The target is a branched-chain amino acid ABC transporter from Neisseria, possibly just one domain of it.

Target sequence: MPNAYEEYQTALRQIDELMAYLRSHQSPACALAEEEDAVLIRLADWKTDLRPQHRAAMLEIGRYYQRYIESGGQS

Starting nanobody, numbered sequentially: QVQLVESGGGLVQPGGSLRLSCAASGFTLSKYSNYWVRQAPGKGPEWLSHMNRAGDLIKYTDSVKGRFTISRDNAKNTLYLQMNSLKPDDTAVYYCVAEDVFRKGLKYWGQGTQVTVSS

Backbone model:
């Protein structure tokens, strides 16, 4: 049964995977690259200070993971 | 009371430089991520530069890379934008923004400062 701490540990792993992917892949379209940069900035702050009670942030991390890792794949 | 106040805008010739300041009061600026945004007449907002809370990750939009530099003085609770090699296309109202990345949608905006680049 997933619990809040398991969701938190998943979010921590997703942060690392997202940062690795976005640092190594940048969209050629200017608007998409700017959005990716904004995501990297948020990920850096979450990597440092995310806590298990930050549910809104963990949901947003999951949404980015779905968008960039699960749906986007390797370029 | 929470407030961001931009200053340092003005009229400058192409090729010139300006330094914008954004003084925060009522909160600690370095506990938020910080941005500079500009809005030119007839255009939507353009997110120029972004700094994380620690100040160790900084990003710029392509149109300003190499010309603009974001920095923060935590002792003065102030964000800066150094703008060099200014072009007429840089004419806009410039805003500073502070975002709480843990509180959904929470952003504080300044009132803006006008920068006009014209010969």
């Amino acid at each position: 049964m997933p619990n809040a701490y398991e969701e938190y540990q998943t979010a921590l792993r997703q942060i690392d995977e997202l940062m690795a992917y976005l640092r190594s892949h940048q969209s050629p379209a200017c608007a998409l690259a700017e959005e990716e940069d904004a995501v990297l900035i948020r990920l850096a702050d979450w990597k440092t200070d995310l806590r298990p009670q930050h549910r809104a942030a963990m949901l947003e991390i999951g949404r980015y993971y779905q968008r960039y890792i699960e749906s986007g794949g390797q370029s | 009371q929470v407030q961001l106040v931009e200053s340092g805008g003005g009229l400058v010739q192409p090729g010139g430089s300006l330094r914008l300041s954004c003084a925060a009061s009522g909160f600690t600026l370095s506990k938020y991520s910080n941005y500079w945004v500009r809005q030119a007449p007839g255009k939507g907002p353009e997110w120029l530069s972004h700094m994380n809370r620690a100040g160790d990750l900084i990003k710029y939009t392509d149109s300003v890379k190499g010309r603009f530099t974001i920095s923060r003085d935590n002792a003065k609770n102030t964000l800066y934008l150094q703008m060099n090699s200014l072009k007429p296309d840089d004419t806009a109202v410039y805003y500073c923004v502070a975002e709480d990345v843990f509180r959904k949608g929470l952003k504080y905006w300044g009132q803006g400062t006008q920068v006009t680049v014209s010969s």

All structures and binding effects here are computed predictions, and none has been measured.

## Variant 1

Q: Is the variant with R to F at CDR2 position 53 a weaker or stronger partner for the target?

A: Stronger, by prediction, so it becomes the running best. R53 forms a salt bridge with target D49. F53 gives that up but keeps the backbone hydrogen bond to target D45, rests against D45 and D49, and adds T48. Covering this helix with a ring seems worth more than the charge pair.

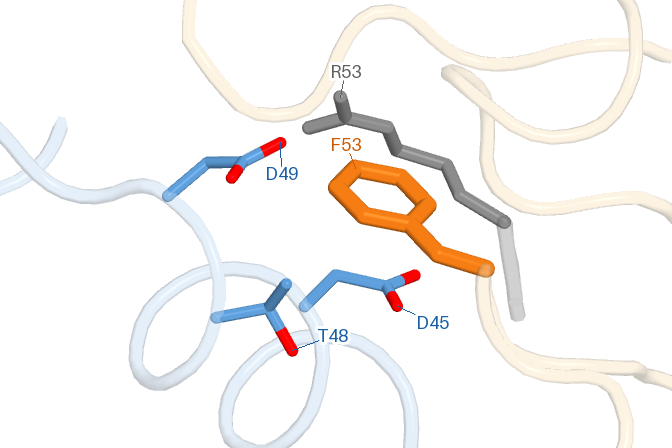
R to F at position 53 beside target D45, T48 and D49, with the old side chain gray, the new one orange and target residues blue. In every panel, a dashed line is a polar contact in that particular model; the discussion ignores those that don't recur across predictions.

## Variant 2

Q: How does the variant with S to H at CDR1 position 33 bind compared with the running best?

A: More weakly, in the model, and it is dropped. S33 hydrogen-bonds to target D45, whereas H33 leans on target I41 instead, and binder F53 loses target T48. The new packing apparently does not repay these losses.

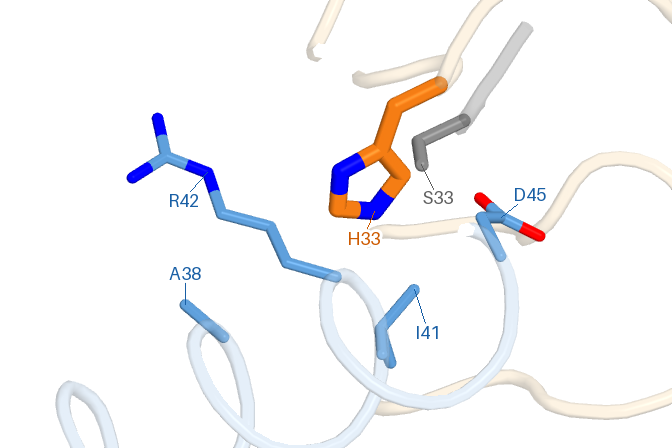
S to H at position 33, with target I41, R42 and D45.

## Variant 3

Q: Does F to W at CDR3 position 102 weaken or strengthen binding?

A: It is predicted to weaken it, so F102 stays. Both rings lie against target W46, D49, L50 and H54, and W102 also reaches A57. However, binder V101 stops packing against target W46, suggesting that the larger ring displaces its neighbor.

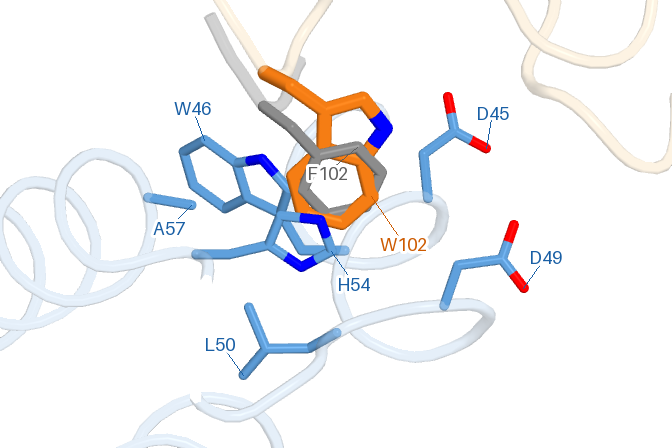
F to W at position 102, with target W46, L50, H54 and A57.

## Variant 4

Q: Is the variant with E to P at CDR3 position 99 a weaker or stronger partner?

A: Weaker, the prediction says, and it is set aside. The salt bridge from E99 to target R42 disappears, P99 touches target I41, and the nanobody docks differently. Lost charge pairing or proline's constrained backbone could be responsible.

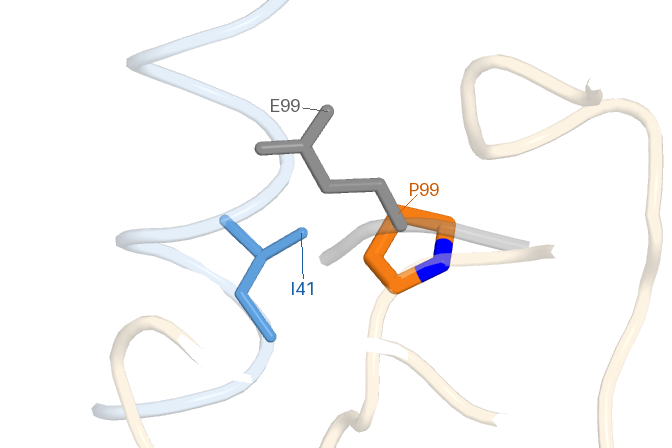
E to P at position 99 near target I41, with the old binder laid onto the new pose.

## Variant 5

Q: How does the variant with F to R at position 53 and F to Y at position 102 compare with the running best?

A: It is predicted to bind far more weakly, and neither mutation is kept. No reliable placement emerges to show new contacts. The starting nanobody docks with R53, so suspicion falls on Y102, whose hydroxyl may sit poorly near target W46 and L50.

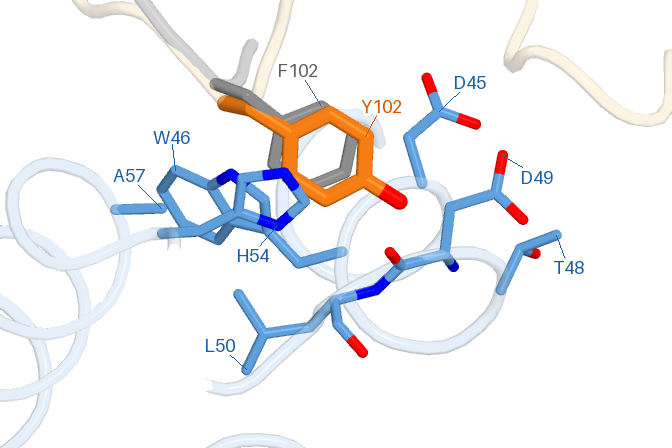
F to Y at position 102, laid onto the earlier pose near target W46, L50 and H54.

## Variant 6

Q: Does F to L at position 53 weaken or strengthen binding?

A: It weakens computed binding, so F53 stays. L53 holds on to target D45 but misses T48 and D49, and binder S33 loses its hydrogen bond to D45. Hydrophobicity without the ring's reach seems insufficient.

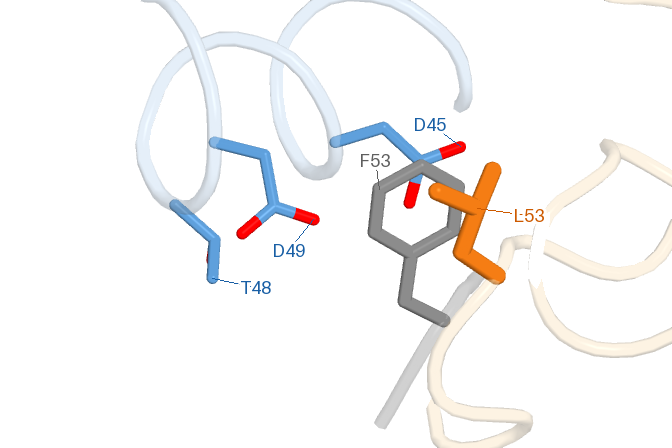
F to L at position 53, with target D45, T48 and D49.

## Variant 7

Q: Is the variant with S to D at position 33 a weaker or stronger partner?

A: Far weaker, by prediction, and it is discarded. The model cannot dock it with confidence. An acid replaces the hydroxyl that bonds to target D45, so repulsion is a likely cause.

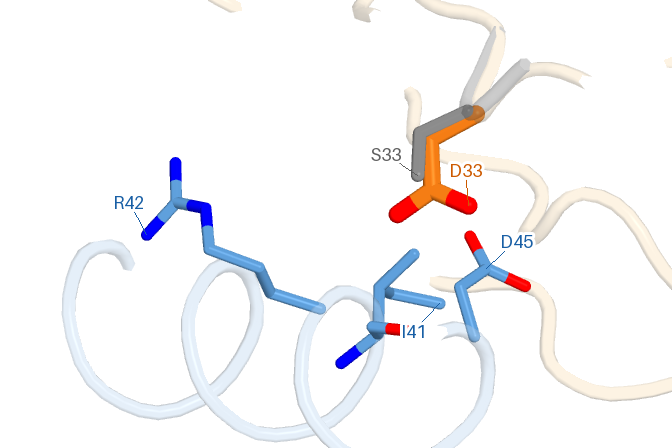
S to D at position 33, laid onto the earlier pose near target I41, R42 and D45.

## Variant 8

Q: How does the variant with L to Y at CDR2 position 57 compare with the running best?

A: Its predicted binding is much weaker, so L57 stays. Leucine nestles against target L40 and I41, while the tyrosine variant finds no dependable pose. This hydrophobic patch may lack room for a long, polar-tipped ring.

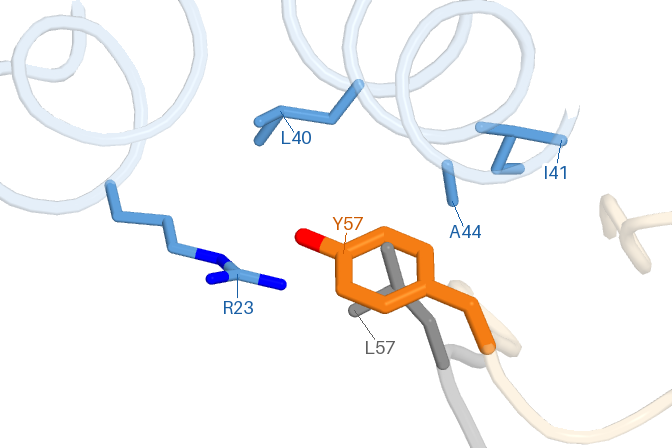
L to Y at position 57, with target L40, I41 and A44.

## Variant 9

Q: Do S to H at position 33 and F to W at position 102 together weaken or strengthen binding?

A: They strengthen predicted binding and give the new running best, although each loses alone. H33 now hydrogen-bonds to target D45, as serine does, while also lying against I41 and R42. W102 keeps the phenylalanine's contacts and adds target A57. Binder Y35 and N52 gain hydrogen bonds to target R42 and D45, respectively, though binder F53 leaves target T48 and D49, and binder L57 leaves target L40. The pair seems to reseat the interface in a way neither manages separately.

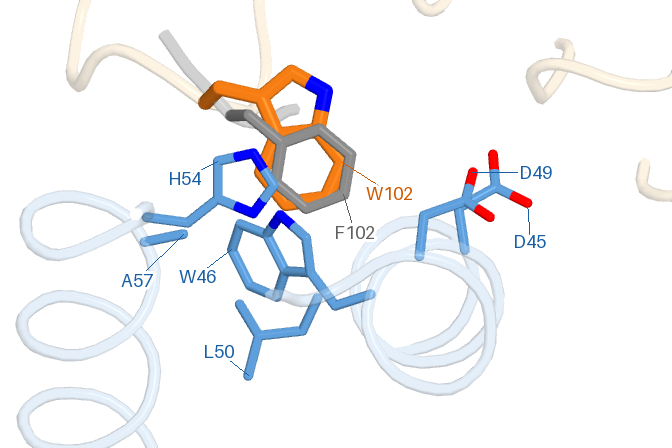
F to W at position 102, with target W46, D49, L50, H54 and A57.

## Variant 10

Q: Is the variant with H to G at position 33 a weaker or stronger partner?

A: Far weaker in the model, so H33 stays. Glycine makes no lasting contact where histidine meets target I41, R42 and D45. The pose shifts and binder N52 lets go of D45, suggesting that H33 also steadies its surroundings.

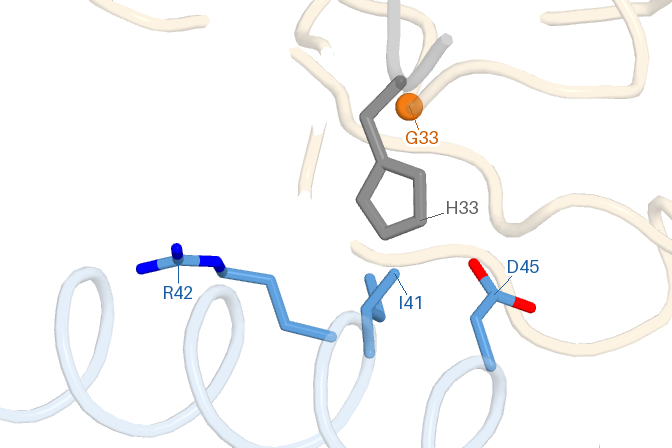
H to G at position 33, with target I41, R42 and D45.

## Variant 11

Q: How does the variant with H to K at position 33 compare with the running best?

A: It is expected to bind far more weakly and is dropped, with no trustworthy pose. Lysine could pair with target D45, but target R42 is also close. A compact, uncharged hydrogen-bonding group probably suits this mixed site better than either charge.

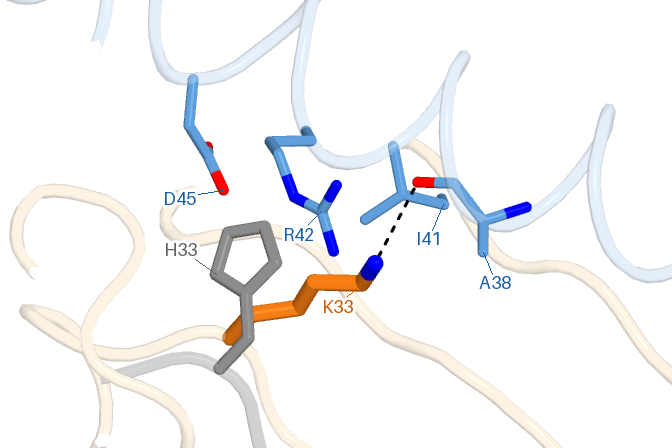
H to K at position 33, with target I41, R42 and D45.

## Variant 12

Q: Does K to E at CDR2 position 59 weaken or strengthen binding?

A: It sharply weakens predicted binding, so K59 stays. Lysine runs along target D37 and I41, whereas the glutamate variant cannot be placed reliably. Its negative charge plausibly repels D37.

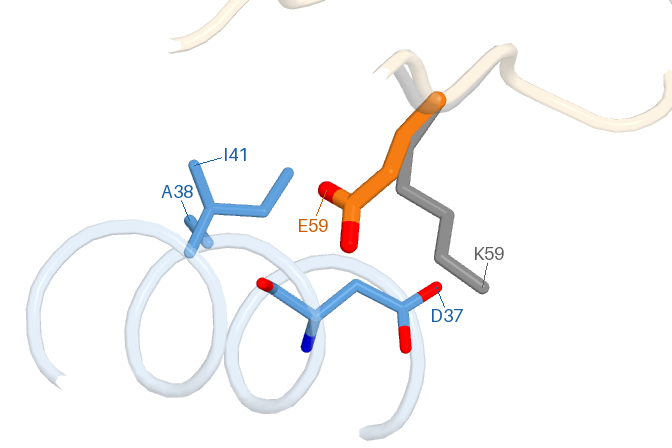
K to E at position 59, laid onto the earlier pose near target D37 and I41.

## Variant 13

Q: Is the variant with W to T at position 102 a weaker or stronger partner?

A: Much weaker, as computed, and W102 is retained. No convincing complex forms. Threonine is probably too small to cover the surface that tryptophan spans across target W46, D49, L50, H54 and A57.

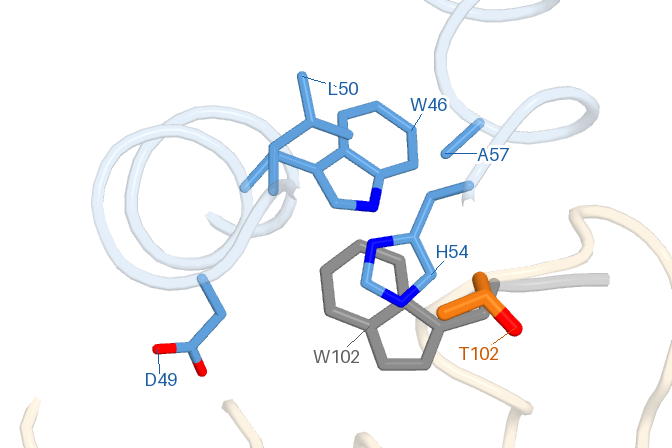
W to T at position 102, laid onto the earlier pose near target W46, L50 and H54.

## Variant 14

Q: How does the variant with K to G at CDR3 position 104 compare with the running best?

A: It is predicted to bind more tightly and becomes the running best. K104 touches target E60 but brings its positive charge near target R63. G104 only grazes target A56 and E60. Relief of that repulsion may explain the gain, as may a more flexible loop, even though binder K107 now approaches the like-charged target R42.

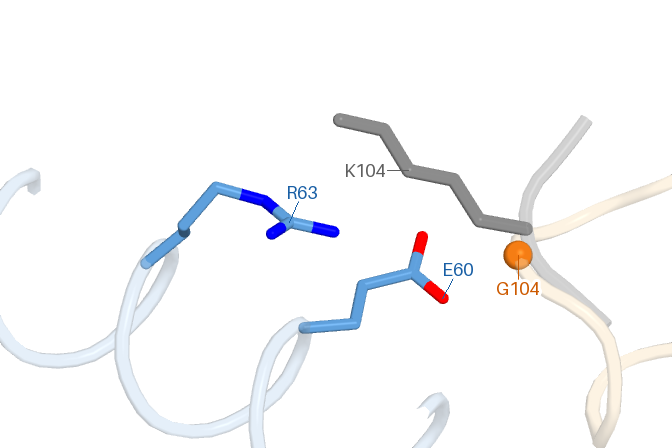
K to G at position 104, with target E60 and R63.

## Variant 15

Q: Does N to Y at CDR2 position 52 weaken or strengthen binding?

A: It greatly weakens modelled binding, so N52 stays. Asparagine sits against target D45 and hydrogen-bonds to it. The tyrosine variant has no credible pose, perhaps because its ring crowds that spot.

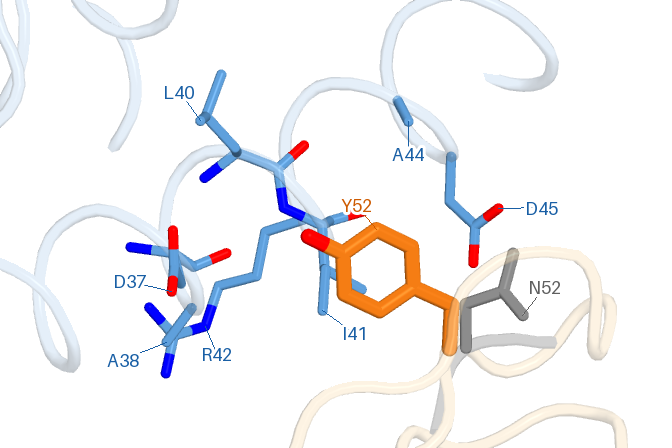
N to Y at position 52, laid onto the earlier pose near target I41 and D45.

## Variant 16

Q: Is the variant with F to A at position 53 a weaker or stronger partner?

A: Far weaker, by prediction, so F53 stays. Alanine could still offer the backbone hydrogen bond to target D45, yet docking becomes uncertain. The ring itself seems to matter, though its remaining contact with D45 hardly explains so large a loss.

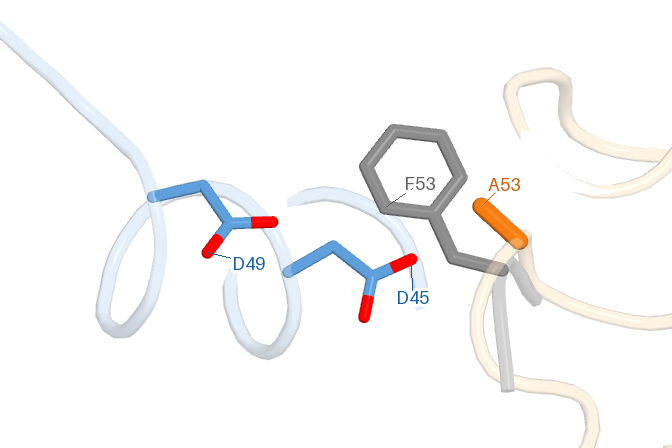
F to A at position 53, laid onto the earlier pose near target D45 and D49.

## Variant 17

Q: How does the variant with L to I at position 57 and K to V at position 59 compare with the running best?

A: It binds more weakly in the model, and both mutations are dropped. Both positions still touch target I41, but V59 no longer reaches target D37. That loss is a plausible cause, though neither mutation is tested alone.

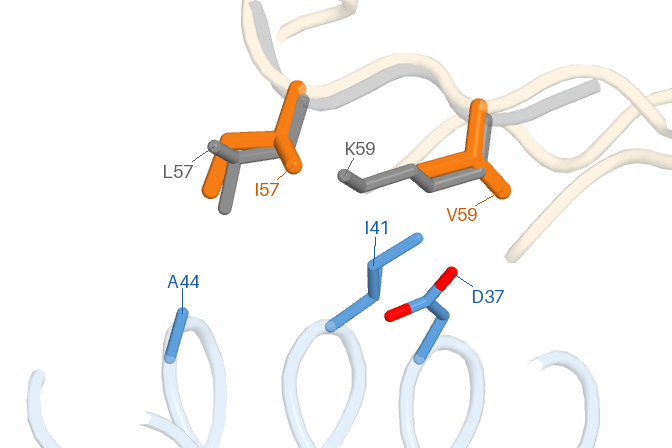
L to I at position 57 and K to V at position 59, with target D37 and I41.

## Variant 18

Q: Do N to Y at position 52 and R to K at CDR3 position 103 weaken or strengthen binding?

A: They weaken predicted binding severely, leaving no reliable pose, and neither is kept. N52 bonds to target D45, while R103 merely brushes target A56. Y52 alone causes a similar collapse, so the effect of K103 remains unknown.

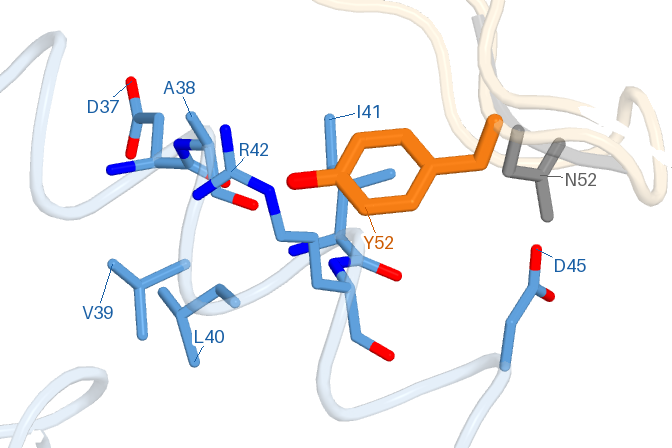
N to Y at position 52, laid onto the earlier pose near target I41, R42 and D45.

## The final design

The best design is variant 14, carrying S to H at position 33, R to F at position 53, F to W at position 102 and K to G at position 104. It is predicted to bind far better than the starting nanobody, with a confidently modelled interface.

Final sequence: QVQLVESGGGLVQPGGSLRLSCAASGFTLSKYHNYWVRQAPGKGPEWLSHMNFAGDLIKYTDSVKGRFTISRDNAKNTLYLQMNSLKPDDTAVYYCVAEDVWRGGLKYWGQGTQVTVSS

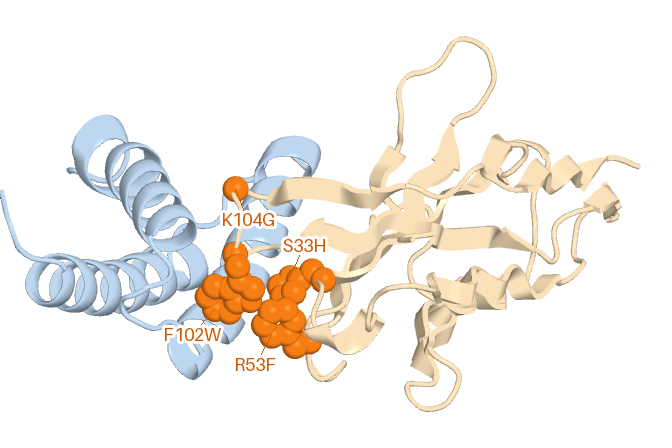
The whole final complex, with the target pale blue, the binder pale orange and side chains that differ from the start as orange spheres.

## What the target wants

The predictions favor a binder that surrounds target D45 with hydrogen bonds from H33, N52 and the backbone of F53, with an aromatic ring at 53. They favor a large aromatic at binder position 102, against target W46, L50 and H54, with tryptophan helping when paired with H33. Binder L57 supplies an aliphatic side chain for target I41, K59 a long positive one beside target D37, and E99 an acid for target R42. At binder position 104, near target R63, glycine is preferred to lysine.

The predictions disfavor glycine or a charged residue at binder position 33, tyrosine at 52 or 57, an acid at 59, proline at 99, and small side chains at 53 or 102.